The target was a DUF4926 domain-containing protein from Cyanobacteriota.

Target sequence: MSRVSDRPQTAVPSACHIQLAEVMELNDPNQAWQVRSGTVVLCRIVDGVQQCFFTAHAGEVIFGVPTQDSELVAIAIEPATITAIS

Starting nanobody, numbered sequentially along the chain: EVQLVESGGGLVQPGRSLTLSCAASGFTVSTYTMGWYRQAPGKQRELVAAIMDGLKYYADSVKGRFTISRDNAKNSIYLQMNSLRPEDTALYYCAIFLPTNGSGRSSKFRTYWGQGTQVTVSS

Every structure here, and every rise, fall or lack of change in binding, was computed rather than measured.

## Round 1: T33->E

With T33->E, in the binder's CDR1, computed binding went down sharply. The threonine had made a hydrogen bond to the target's Q50. The glutamate variant could not be placed reliably on the target, so its contacts offered no explanation, though a charge may have been unwelcome here. The starting sequence remained the working design.

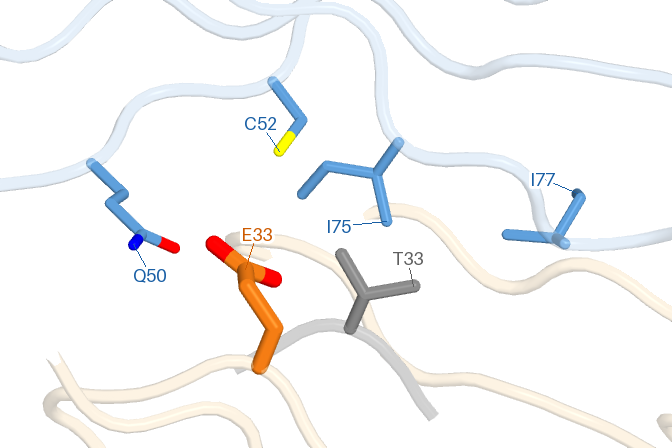
T33->E, with the old side chain in gray, the new one in orange, and target residues Q50, C52, I75 and I77 in blue. These views use one predicted model apiece and draw its polar contacts as dashes; the text counts only contacts that most of the models share.

## Round 2: F109->Y

The CDR3 mutation F109->Y was predicted to bind worse and was dropped. The phenylalanine had rested against the target's A21, V23, I45, Q50 and I75. That largely nonpolar patch may have been a poor home for an added hydroxyl, but the variant gave no dependable structure to check this against.

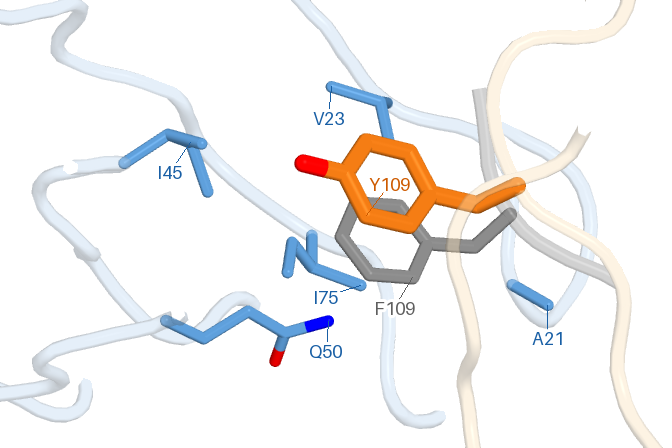
F109->Y among target residues A21, V23, I45, Q50 and I75.

## Round 3: T111->I

Two positions along, T111->I sent computed binding up by a large margin. Threonine had only grazed the target's L20 and A21, whereas isoleucine settled against L20. Covering that leucine with a nonpolar side chain probably outweighed the loss of a contact between binder R105 and target E71. I111 entered the working design.

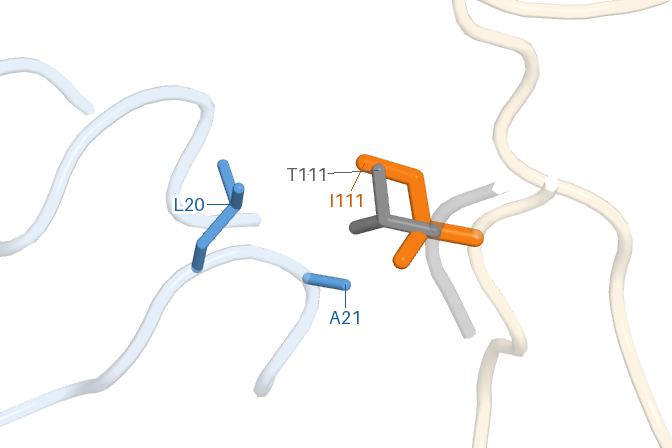
T111->I beside the target's L20 and A21.

## Round 4: M52->G and I111->Q

When M52->G in CDR2 came together with I111->Q in CDR3, computed binding went down. Methionine had covered the target's V41, C52 and T55, and glycine kept no stable contact. Q111 still reached target L20, even hydrogen bonding to its backbone, and touched A21. Lost hydrophobic surface at either position could have been responsible, and neither mutation was kept.

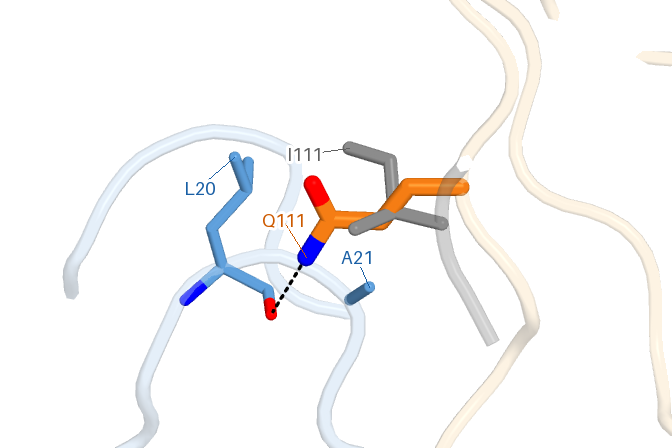
I111->Q beside the target's L20 and A21.

## Round 5: P99->N

The variant carrying P99->N, in CDR3, was predicted to bind better. Proline had scarcely reached the target's G48 and Q50. Asparagine, whose amide can both donate and accept hydrogen bonds, bonded to Q50 and the backbone of G48. Farther along the loop, binder S106 and S107 gained hydrogen bonds to target E25 and E71, respectively. This polar network plausibly explained the gain, and N99 was carried forward.

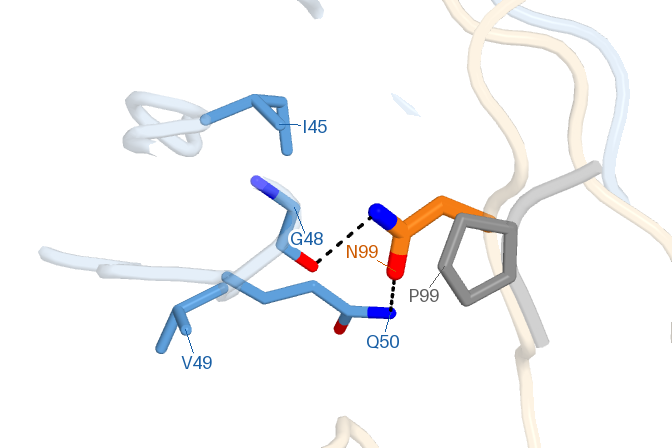
P99->N with target residues I45, G48, V49 and Q50.

## Round 6: F97->W

Computed binding went far down with F97->W, in CDR3. Phenylalanine had fitted against the target's L20, A21, I75 and I77. Tryptophan kept all but L20, while binder M52 lost touch with target T55 and binder Y57 lost its hydrogen bond to target T39. The larger ring may have nudged the interface out of position. F97 stayed.

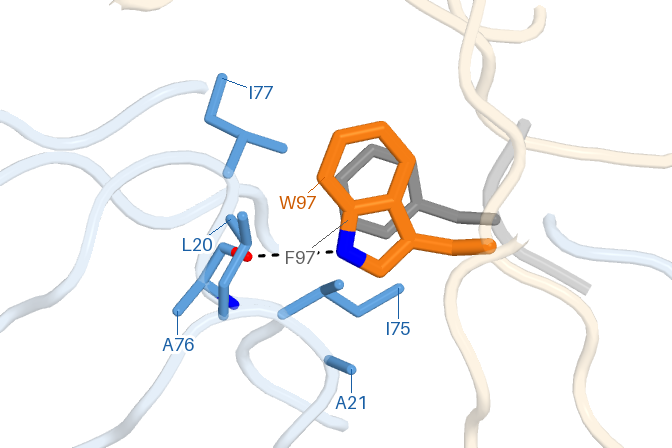
F97->W among target residues L20, A21, I75 and I77.

## Round 7: Y32->Q and F109->L

Pairing Y32->Q in CDR1 with F109->L in CDR3 left computed binding about level. Glutamine replaced tyrosine's packing against target Q50 with hydrogen bonds to Q50 and the G48 backbone, while binder N99 let go of Q50. Leucine held the target's V23 and I75 but gave up I45 and Q50. Gains and losses may have cancelled, and the working design did not change.

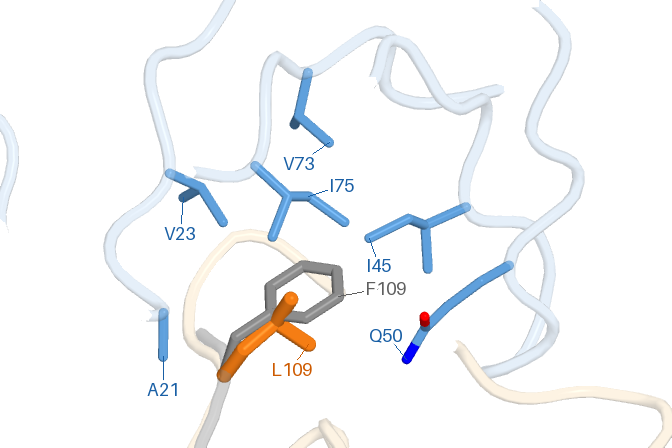
F109->L with target residues V23, I45, Q50 and I75.

## Round 8: Y32->N and I111->R

The combination of Y32->N and I111->R was predicted to bind far worse and was set aside. In CDR1, asparagine hydrogen bonded to target Q50, where tyrosine had leaned. In CDR3, arginine kept target L20 but lost A21. A charge beside that nonpolar pair was a plausible cost, although its effect could not be separated from that of N32.

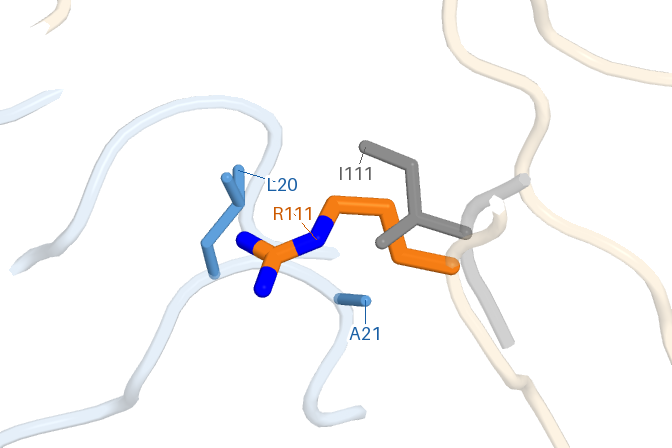
I111->R next to the target's L20 and A21.

## Round 9: T33->L

Back in CDR1, T33->L made little difference to computed binding. Threonine's side-chain and backbone hydrogen bonds to target Q50 gave way to nonpolar contacts with V41 and I77, and binder N99 lost its bonds to target G48 and Q50. It looked like an even trade of polar contacts for hydrophobic ones. The working design kept T33.

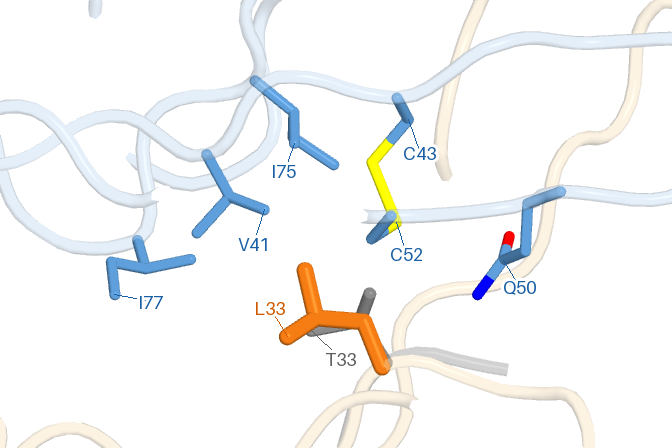
T33->L among target residues V41, Q50, C52 and I77.

## Round 10: T31->D and T33->I

Computed binding went up with the CDR1 pair T31->D and T33->I. Position 31, previously at the edge of contact, now lay against target V49 and made a backbone-to-backbone hydrogen bond with Q50. Isoleucine gave up threonine's side-chain bond to target Q50 but kept the backbone one, and it reached V41 and C52. Branched near the backbone like threonine, it may have added hydrophobic contact while preserving the loop's shape. Neither mutation could be credited alone, and both joined the working design.

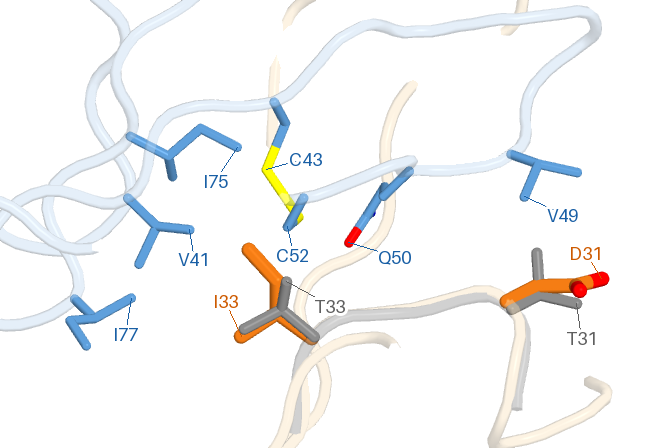
T31->D and T33->I with target residues V41, V49, Q50 and C52.

## Round 11: L55->I and S107->G

With L55->I in CDR2 and S107->G in CDR3, the nanobody was predicted to bind about as well as before. Isoleucine met the target's F53 and F54 just as leucine had. Glycine lost serine's hydrogen bonds to target E71, and binder S106 released target E25. Those bonds were perhaps worth little, or were offset by renewed contacts from binder M52 and R105. Neither mutation was adopted.

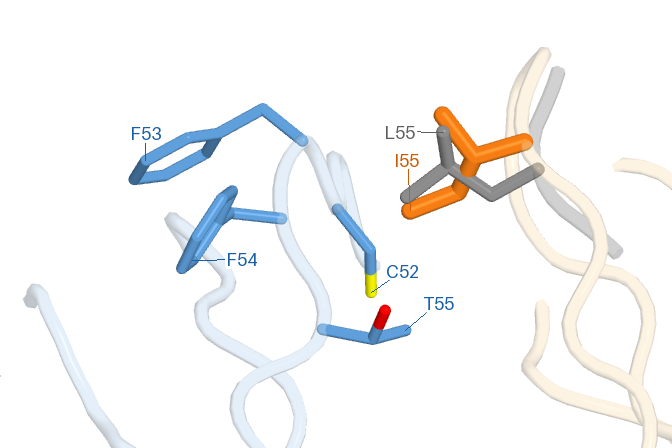
L55->I beside target residues C52, F53, F54 and T55.

## Round 12: R105->T

Computed binding held steady after R105->T, in CDR3. Arginine had only brushed the target's E25 and E71, and threonine was similarly marginal beside E71. Despite the nearby acids, the positive charge seemed to contribute little. R105 remained.

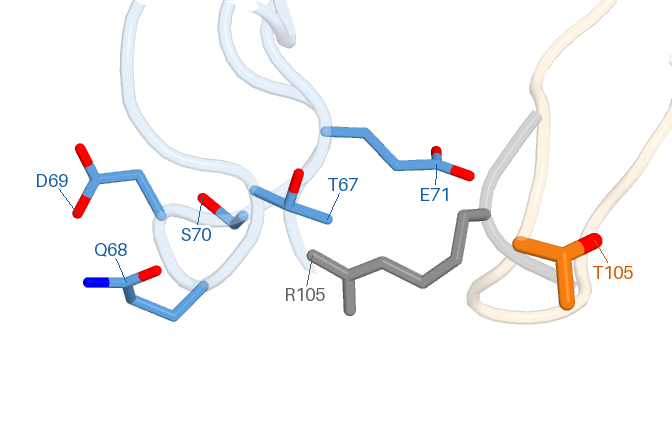
R105->T near the target stretch from T67 to E71.

## Round 13: I33->L and D53->L

Together, I33->L in CDR1 and D53->L in CDR2 brought computed binding down. L33 kept target V41 and C52 and added I77, but lost the backbone hydrogen bond to Q50, and binder D31 came away from target V49 and Q50. Position 53 hardly touched the target in either form. A loosened CDR1 was one reading, though the mutations were not tested separately on this design. Both were discarded.

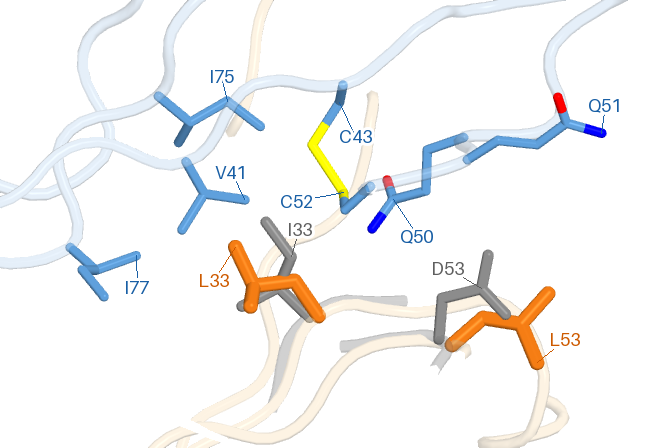
I33->L and D53->L with target residues V41, Q50, Q51, C52 and I77.

## Round 14: I33->N

The single mutation I33->N was predicted to bind much worse. Asparagine lost isoleucine's hold on target V41 and C52, along with the backbone bond to Q50, and its CDR1 neighbours D31 and Y32 lost contacts too. As with glutamate earlier, a strongly polar side chain appeared ill suited to these nonpolar surroundings. I33 stayed.

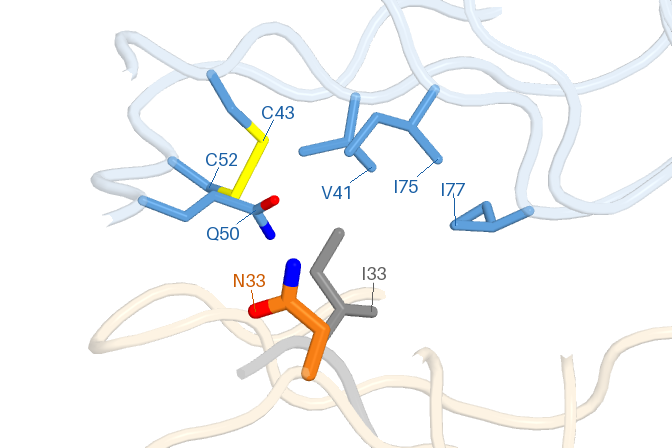
I33->N among target residues V41, C43, Q50 and C52.

## Round 15: F97->L

In CDR3, F97->L left computed binding essentially unchanged. Leucine retained target A21 and I75 and the backbone bond to Q50, while losing L20 and I77. Since tryptophan had also lost L20, its penalty more likely came from bulk than from that missing contact. The working design kept phenylalanine.

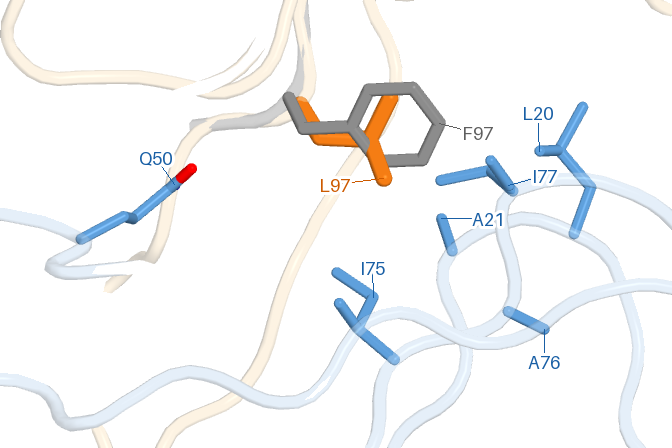
F97->L with target residues L20, A21, Q50, I75 and I77.

## Round 16: R105->K

The charge-preserving R105->K, in CDR3, was neutral for computed binding as well. Arginine had skimmed the target's E25 and E71, and lysine skimmed only E71, again suggesting a peripheral position. The mutation was not carried forward.

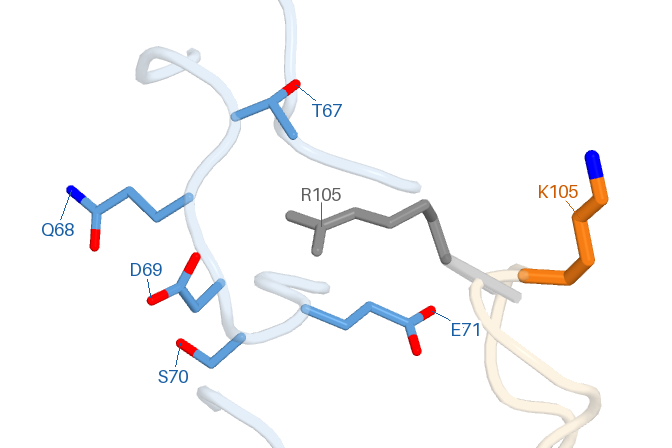
R105->K near the target stretch from T67 to E71.

## What the predictions favored

The best design overall was the working design from round 10, carrying T31->D, T33->I, P99->N and T111->I. It was predicted to bind far better than the start, with a confidently modelled interface.

Final sequence: EVQLVESGGGLVQPGRSLTLSCAASGFTVSDYIMGWYRQAPGKQRELVAAIMDGLKYYADSVKGRFTISRDNAKNSIYLQMNSLRPEDTALYYCAIFLNTNGSGRSSKFRIYWGQGTQVTVSS

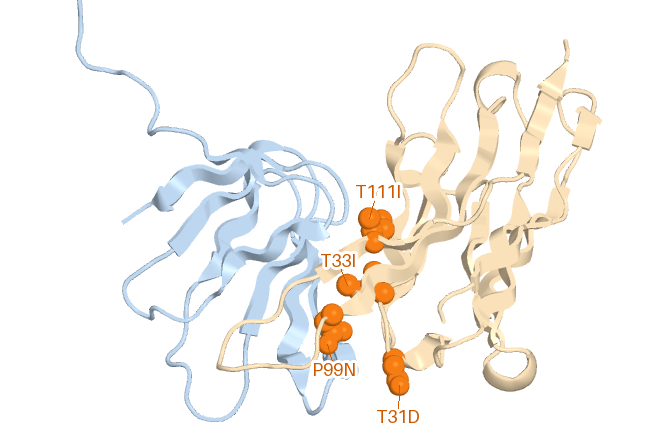
The whole final complex, with the target in pale blue, the binder in pale orange, and side chains that differ from the start as orange spheres.

So what did this target want? The predictions favored well-sized hydrophobic side chains over its nonpolar surface. Isoleucine at binder position 111, against target L20 and A21, gave the clearest gain. Binder F97 and F109 covered the patch around target I75, with leucine tolerated at 97 and, in a paired change, at 109. At binder position 33, the favored design had isoleucine against target V41 and C52, with D31 alongside. Binder M52, L55 and Y57 and framework residues Y37, L47 and W113 extended the interface, though none was tested alone.

The predictions also favored hydrogen bonds around target G48 and Q50, supplied by the binder's N99 amide and CDR1 backbone, while binder position 105 was permissive. They argued against glutamate or asparagine at 33, tryptophan at 97 and tyrosine at 109. Less certainly, because the evidence came from paired mutations, they disfavored glycine at 52 and a long polar or charged side chain at 111.